Engineer: A glutamine in a glycine-rich loop marks this site, with aromatic side chains of the starting nanobody gathered around it. The target is an AMIN domain-containing protein from Novosphingobium sp.

Target sequence: MIFTTALALSSMQVQASAPHADFADQVSGQYRGDVISDSRGSSRSDVLVNVVKAGPNIVKIDASYARIPARTFKLERILATIQNSGGQDLFLYDMNKSPASLTLTIDEVSWSGVRTGASTP

Starting nanobody: EVQLVESGGGLVQTGDSLRLSCAASGSISSDDPMAWFRQAPGKQRELVARVLDDDVIYYADFAKVRFTISRDTAKQTVYLQMSSLRPEDTAVYYCAVWTPRRAYWGQGTQVTVSS

The predicted pose of the binder on its target:
């Protein structure tokens, strides 16, 4: 019965000293996946996407396929997903899947993949 | 090909409620996220809410208390229930879906809230 306090999570002392996880740190890394479709063509396999921290809860992506332009995303966590909080593109990291998957929809290109090297080097 | 058709907009008074609907024609999956955006005159389009499934929902700060997004997967339809409407909610409301092929957008439905 820890706590109760655990909720309140408690009291001041816990909250004041606990570090926060940065969502950019959690999703950063290299991903391998496929372009599922784009407006001008069919699927394309074996496309790499690098997700790089660009600030607190902010990442920039960079892909090996020219029709996926570089983009920056501000991130929020919703249950077992980490997703972009604004803009018309989609960054969706889904931890309900095993392995966790990343889906990007940027302009008219949709890509999906998983991390190539496991979570952390 | 997917087409999205919004409906339910109109002229209402401050404090009223309004329910927007967006029906998709064509094939979408229950796993395809759907969303509402809005755009007031002279402003950028902004995300109101996005639903991935019944429990995984993002709301913009201005929407968290007064708006509810929901989805009827069998009808391929997403709803936006808006309550306690204010003049600043006046905008064109757009529906979107992100499918594995691409994002699709509706043509929008006008909501006007008079004081």
């Amino acid at each position: 019965m820890i706590f109760t306090t655990a909720l309140a999570l408690s009291s001041m002392q816990v909250q004041a000293s606990a570090p926060h996880a940065d969502f950019a740190d959690q999703v950063s890394g290299q991903y391998r996946g496929d372009v599922i479709s784009d407006s001008r063509g069919s699927s394309r396999s074996d496309v790499l996407v690098n997700v790089v921290k660009a600030g607190p809860n902010i990442v920039k992506i960079d892909a090996s396929y020219a029709r996926i332009p570089a983009r920056t995303f501000k991130l929020e966590r919703i249950l077992a997903t980490i997703q972009n909080s604004g803009g018309q593109d989609l960054f969706l990291y889904d931890m309900n899947k095993s392995p966790a998957s990343l889906t990007l929809t940027i302009d008219e290109v949709s890509w999906s993949g998983v991390r190539t090297g496991a979570s952390t080097p | 090909e997917v087409q999205l058709v919004e409906s339910g907009g109109g002229l209402v008074q401050t404090g009223d409620s309004l329910r927007l609907s967006c029906a998709a024609s064509g094939s979408i999956s229950s796993d395809d996220p759907m969303a509402w955006f809005r755009q007031a005159p002279g402003k950028q389009r902004e995300l109101v809410a996005r639903v991935l499934d019944d429990d995984v929902i993002y709301y913009a700060d201005f929407a968290k208390v007064r708006f509810t997004i929901s989805r009827d997967t069998a009808k391929q339809t997403v709803y936006l229930q808006m309550s306690s409407l204010r003049p600043e909610d006046t905008a064109v409301y757009y529906c979107a879906v992100w499918t594995p092929r691409r994002a699709y957008w509706g043509q929008g439905t006008q909501v006007t809230v008079s004081s």

How do they meet?

Analyst: Every structure and binding outcome here comes from a prediction model, and none is measured. Numbering runs sequentially along each chain, without an antibody scheme.

That glutamine is target Gln88. The binder's framework residues Phe37 and Trp105 rest against it, while Trp98 in CDR3 hydrogen bonds to its backbone. Further along CDR3, Pro100 makes a backbone hydrogen bond to target Ser110, and Arg102 forms a salt bridge with target Glu108. From CDR2, Arg50 hydrogen bonds to target Gln83 and the Asn84 backbone, Leu52 meets target Leu92, and Val56 and Tyr58 lie against target Ile78.

Engineer: What does Pro33→Leu do in the binder's CDR1?

Analyst: It ranks far lower than the starting design, which stays the running best. Pro33 only grazes target Leu90 and Leu92, and the leucine design has no reliable binding pose. Such light contacts hardly explain the loss. Proline may shape the loop, or leucine may need more room than it has.

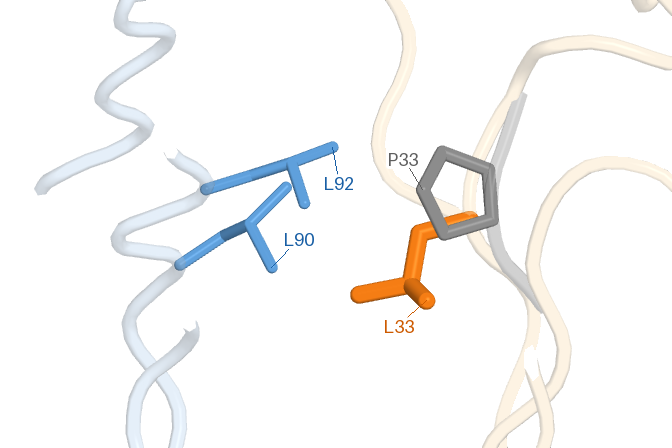
Pro33→Leu, overlaid on the earlier pose near target Leu90 and Leu92, with the old side chain gray, the new one orange and target residues blue. Only one of the repeated predictions is pictured each time, with dashes for its possible hydrogen bonds; the discussion ignores those that don't recur across predictions.

Engineer: And Ala103→Arg, in CDR3?

Analyst: Predicted affinity rises, and this design becomes the running best. Alanine merely brushes target Thr105, whereas arginine hydrogen bonds to the backbone of target Gln88. A long side chain tipped with hydrogen bond donors probably helps by reaching a loop that a methyl group cannot.

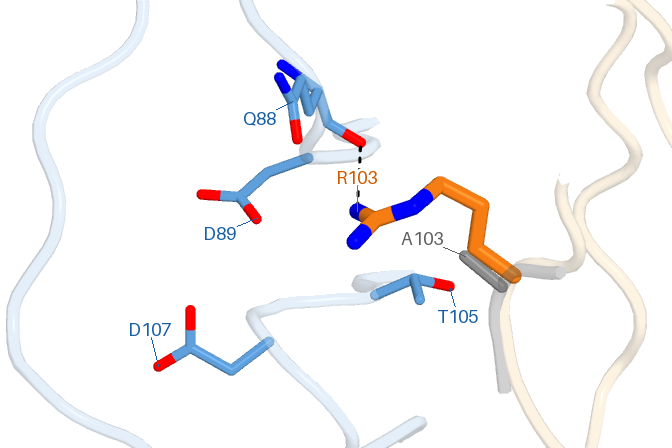
Ala103→Arg with target Gln88, Asp89, Thr105 and Asp107.

Engineer: With Arg103 carried forward, how does Arg50→His fare in CDR2?

Analyst: It ranks far below the running best. Arg50 hydrogen bonds to target Gln83 and Asn84, including the Asn84 backbone, and lies against target Leu90. With histidine, the binder cannot be placed confidently. The shorter ring probably cannot span that set of partners.

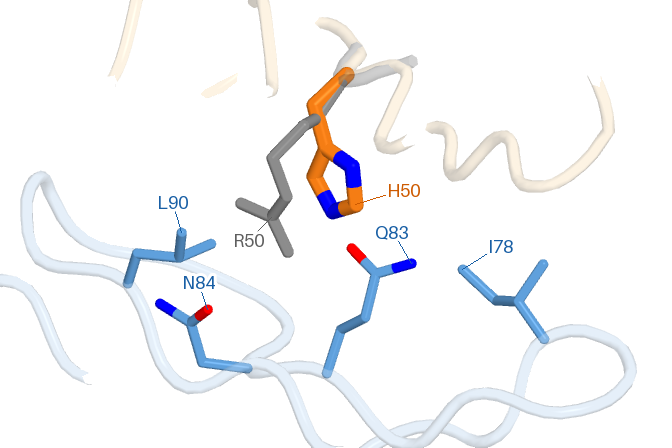
Arg50→His, overlaid on the earlier pose, with target Ile78, Gln83, Asn84 and Leu90.

Engineer: What about Arg50→Ser?

Analyst: Predicted affinity falls steeply, and no dependable pose emerges. Serine can hydrogen bond, but its hydroxyl sits close to its own backbone, likely too far from target Gln83 and Asn84, and it offers little surface to target Leu90. Arg50 stays.

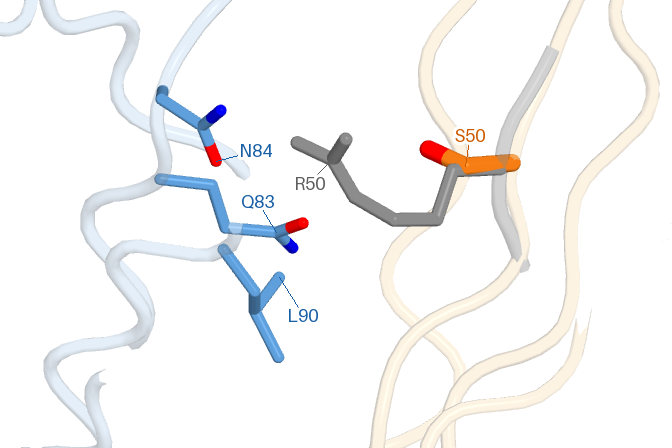
Arg50→Ser, overlaid on the earlier pose, with target Gln83, Asn84 and Leu90.

Engineer: How does Trp98→Tyr compare, in CDR3?

Analyst: It ranks higher, so Tyr98 joins Arg103 in the running best. Like tryptophan, tyrosine hydrogen bonds to the target's Gln88 backbone and sits against its Leu90 and Thr105. Elsewhere, the bond from binder Pro100 to target Ser110 disappears. These contacts do not explain the gain, though the smaller ring may fit the same spot more comfortably.

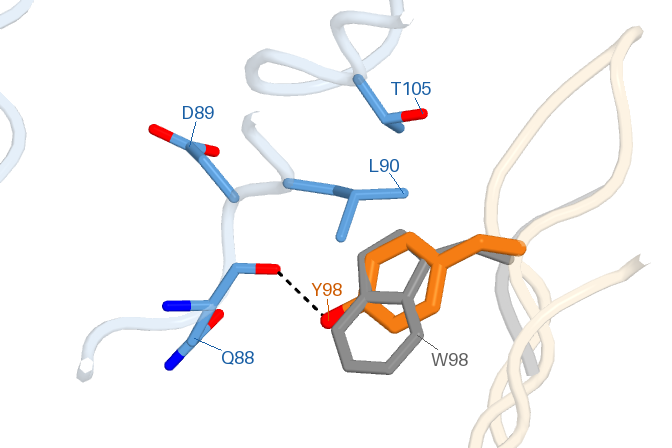
Trp98→Tyr with target Gln88, Asp89, Leu90 and Thr105.

Engineer: What happens with Tyr58→Leu in CDR2?

Analyst: The ranking is about the same, and the running best keeps Tyr58. Tyrosine contacts target Ile78 and Ser85 and hydrogen bonds to the Ser85 backbone. Leucine loses that bond but still touches both residues, along with target Glu76. This suggests that packing can sustain the position without the hydroxyl.

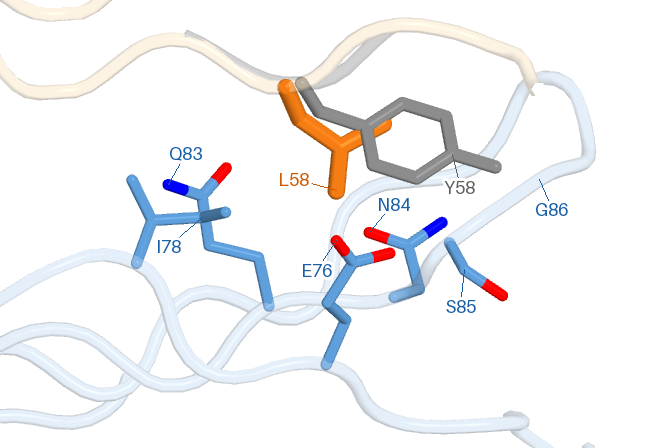
Tyr58→Leu with target residues including Glu76, Ile78 and Ser85.

Engineer: And Arg50→Lys?

Analyst: That design ranks far lower, with no trustworthy pose. Lysine keeps the positive charge, so charge alone appears insufficient. Arginine's flat guanidinium group donates hydrogen bonds across a broad edge, and lysine's amine probably cannot engage target Gln83 and Asn84 in the same way.

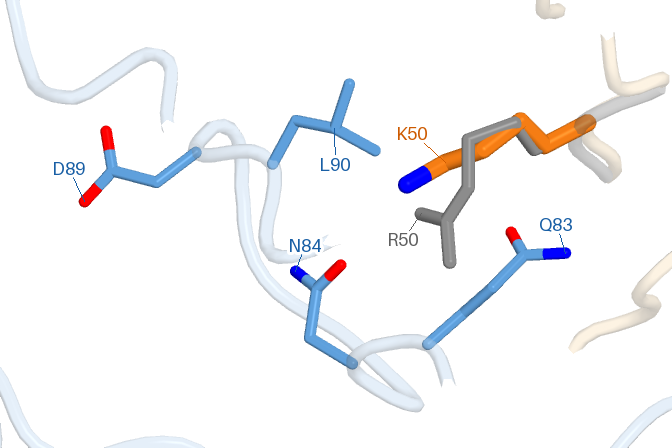
Arg50→Lys, overlaid on the earlier pose, with target Gln83, Asn84, Asp89 and Leu90.

Engineer: What does Val56→Asn do in CDR2?

Analyst: Predicted affinity holds roughly level, so Val56 remains. Valine nestles against target Ile78 and Thr81. Asparagine still contacts Ile78 and adds hydrogen bonds to its backbone and to target Thr81 and Gln83, while binder Pro100 regains its bond to target Ser110. The new bonds may only repay the cost of stripping water from the polar groups.

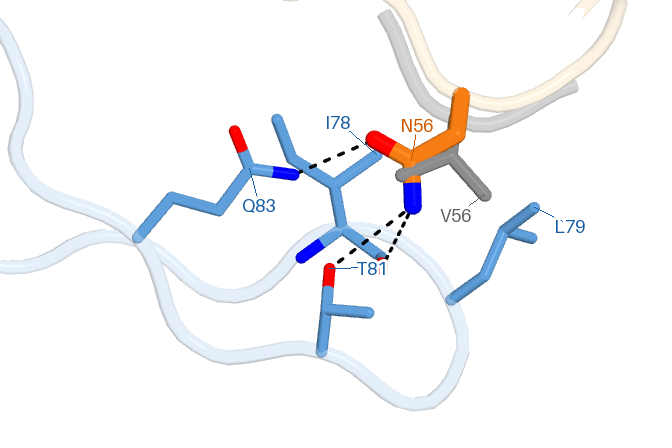
Val56→Asn with target Ile78, Leu79, Thr81 and Gln83.

Engineer: How does Tyr98→Thr fare?

Analyst: It ranks far lower, and its placement on the target is uncertain. Threonine has a hydroxyl, but no ring to carry it outward. It probably cannot reach the target's Gln88 backbone while covering Leu90 and Thr105 as tyrosine does.

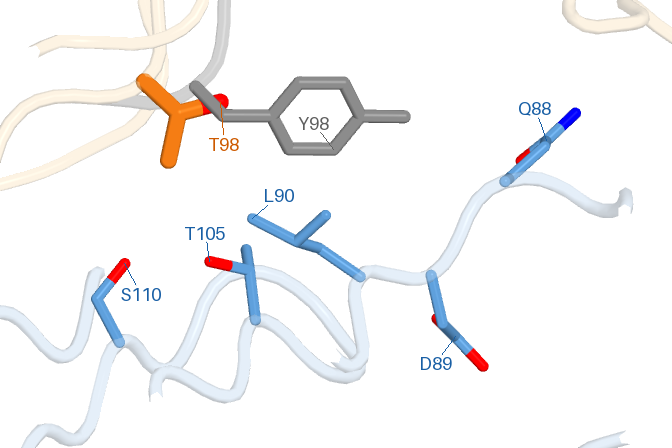
Tyr98→Thr with target Gln88, Asp89, Leu90, Thr105 and Ser110.

Engineer: What about Asp55→Glu, in CDR2?

Analyst: There is essentially no change in rank, and Asp55 is kept. Either acid only skims target Ile78 and Leu79. The position seems to lie at the rim of the interface, where extra length with the same charge matters little.

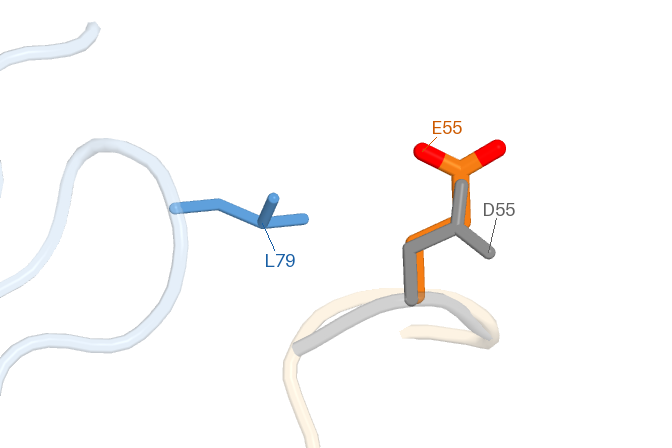
Asp55→Glu beside target Leu79.

Engineer: How does Arg50→His behave now that Tyr98 is present?

Analyst: Once again predicted affinity falls sharply. No convincing pose replaces the one in which arginine engages target Gln83, Asn84 and Leu90. The preference for arginine over histidine holds with either tryptophan or tyrosine at binder position 98.

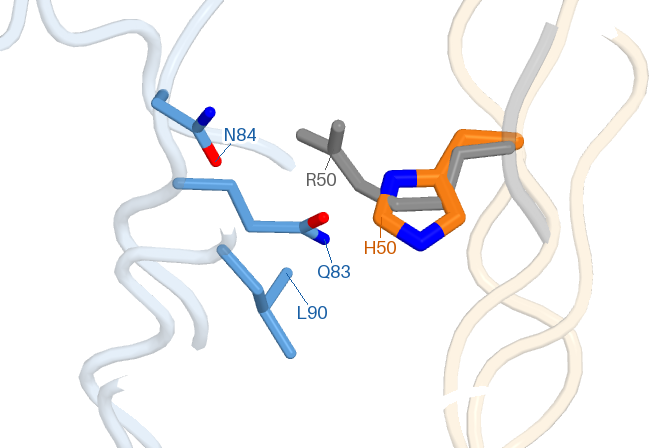
Arg50→His, overlaid on the earlier pose, with target Gln83, Asn84 and Leu90.

Engineer: And Arg103→Ile?

Analyst: It ranks lower. In the running best, Arg103 hydrogen bonds to the backbones of target Gln88 and Asp107 and forms a salt bridge with target Asp89. Isoleucine trades these for packing against target Thr105. Binder Pro100 recovers its bond to target Ser110, and binder Arg102 gains packing against target Glu108, but this apparently cannot replace a positive donor between acidic loops.

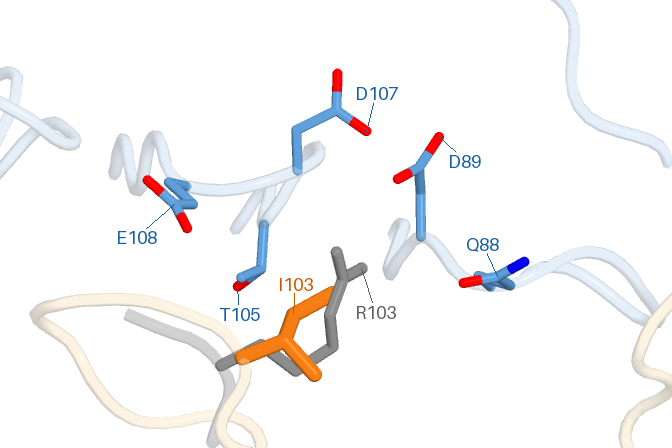
Arg103→Ile with target Gln88, Asp89, Thr105, Asp107 and Glu108.

Engineer: What happens with Tyr98→Ser?

Analyst: Predicted affinity falls a long way, and the binder finds no well-defined pose. Serine presumably leaves a gap over target Leu90 and Thr105 and stops short of the Gln88 backbone. As with threonine, a hydroxyl by itself seems inadequate.

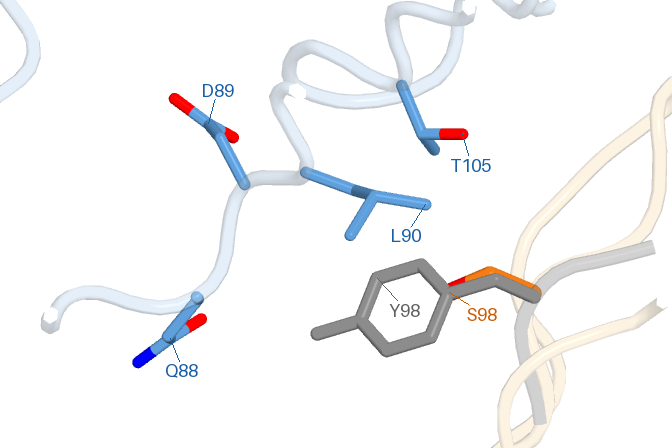
Tyr98→Ser, overlaid on the earlier pose, with target Gln88, Asp89, Leu90 and Thr105.

Engineer: What about Arg103→Ala, restoring the starting residue?

Analyst: The design ranks lower, so Arg103 stays. Alanine makes only glancing contact with target Thr105, and the links to target Gln88, Asp89 and Asp107 are gone, although binder Pro100 again bonds to target Ser110. This reversal shows that arginine's predicted benefit persists alongside Tyr98.

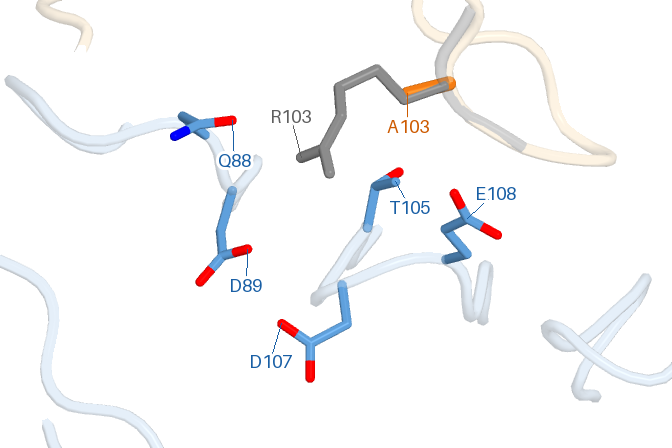
Arg103→Ala with target Gln88, Asp89, Thr105, Asp107 and Glu108.

Engineer: How does Tyr98→Arg compare?

Analyst: It ranks far below the running best and yields no reliable complex. Arginine has length and hydrogen bond donors to offer the target's Gln88 backbone. However, a flexible, charged chain is probably a poor replacement for an aromatic ring against target Leu90 and Thr105.

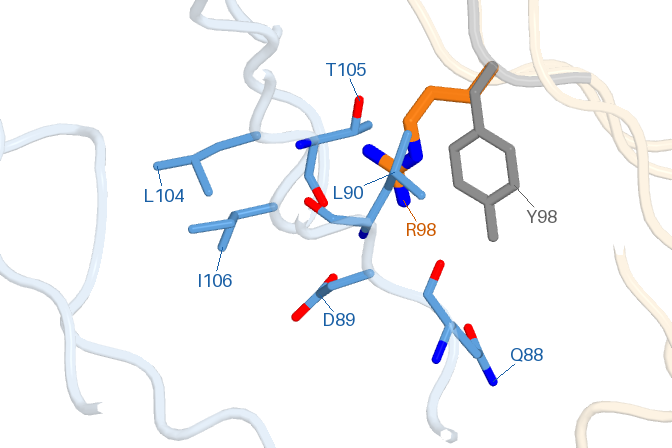
Tyr98→Arg, overlaid on the earlier pose, with target residues including Gln88, Asp89, Leu90 and Thr105.

Engineer: And Val56→Phe?

Analyst: A large fall in predicted affinity follows, and Val56 stays. Phenylalanine keeps valine's contact with target Thr81 but loses Ile78, lying instead against target Leu79, Ala80 and Asn96. The ring may be too bulky for valine's place, and touching other residues does not appear to compensate.

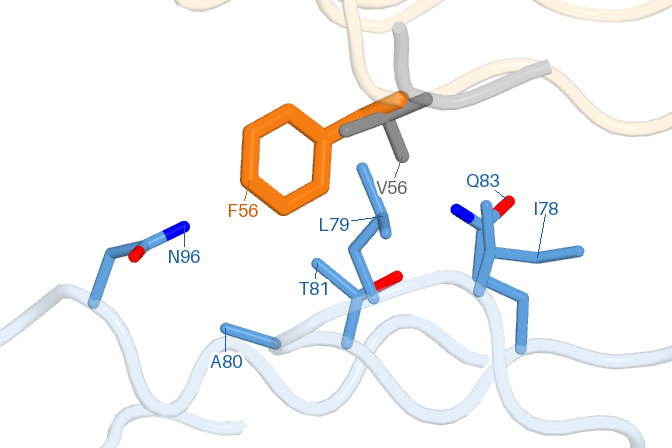
Val56→Phe with target Ile78, Leu79, Ala80, Thr81, Gln83 and Asn96.

Engineer: What does Arg101→His do in CDR3?

Analyst: It ranks about level with the running best, which retains Arg101. Arginine lightly touches target Ile36, Ser37 and Ser110. Histidine settles against target Ile36, Ser37 and Asp38 and hydrogen bonds to the Ile36 backbone. The closer contact brings no clear gain, suggesting that this side chain contributes little.

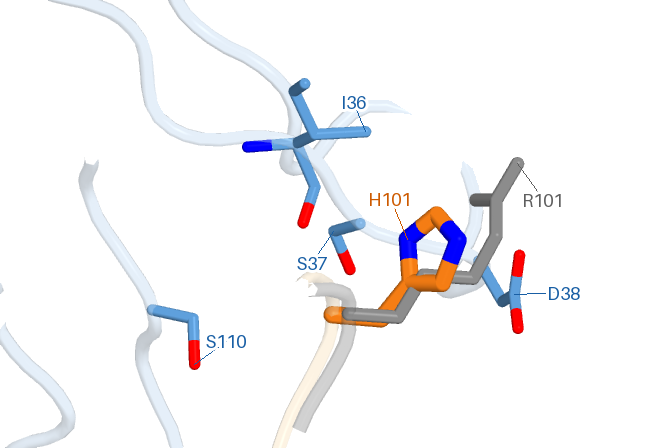
Arg101→His with target Ile36, Ser37, Asp38 and Ser110.

Engineer: How does Tyr98→His fare?

Analyst: It ranks far lower, without a credible pose. Histidine is aromatic and can donate a hydrogen bond, but it is shorter and more polar than tyrosine or tryptophan. It probably cannot both cover target Leu90 and Thr105 and reach the Gln88 backbone.

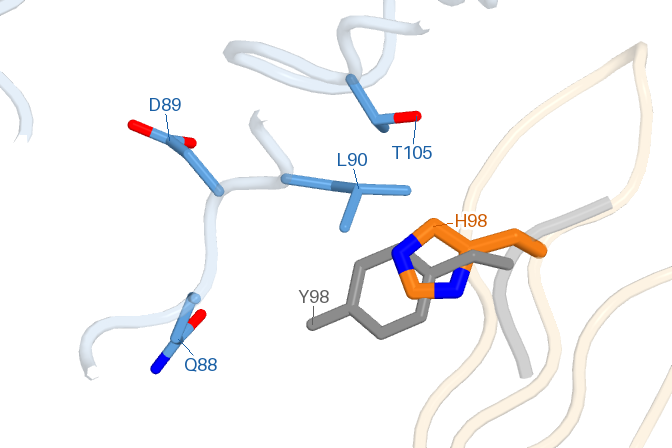
Tyr98→His with target Gln88, Asp89, Leu90 and Thr105.

Engineer: Which design is best overall?

Analyst: The one carrying Trp98→Tyr/Ala103→Arg. It ranks far higher than the starting nanobody, and its interface is predicted with confidence.

Final sequence: EVQLVESGGGLVQTGDSLRLSCAASGSISSDDPMAWFRQAPGKQRELVARVLDDDVIYYADFAKVRFTISRDTAKQTVYLQMSSLRPEDTAVYYCAVYTPRRRYWGQGTQVTVSS

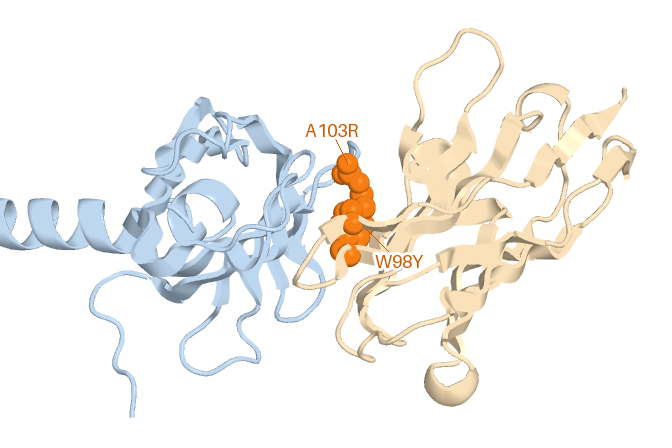
The whole final complex, with the target pale blue, the binder pale orange and the Trp98→Tyr/Ala103→Arg side chains as orange spheres.

Engineer: So what does this target want from a binder?

Analyst: The predictions favor a binder that grips the target from Gln83 to Leu90, hydrogen bonding to its backbone while covering Leu90. At binder position 50 they favor arginine, facing target Gln83 and Asn84. At position 98 they favor a large aromatic with a hydrogen bond donor, tyrosine ahead of tryptophan. At position 103 they favor arginine, which reaches target Asp89 and the Gln88 and Asp107 backbones. Binder Phe37 and Trp105 against target Gln88, and binder Arg102 paired with target Glu108, add to the interface, though no substitution tests them.

Near target Ile78 there is more freedom: binder position 56 accepts a compact valine or asparagine, 58 accepts tyrosine or leucine, and 55 takes either acid. Elsewhere, position 101 tolerates histidine. Extra hydrogen bonds at 56 or 101 bring no clear rise in predicted affinity.

The substitutions the predictions disfavor are leucine for Pro33, lysine, histidine or serine at 50, a bulky phenylalanine at 56, small polar residues, histidine or arginine at 98, and nonpolar alanine or isoleucine at 103.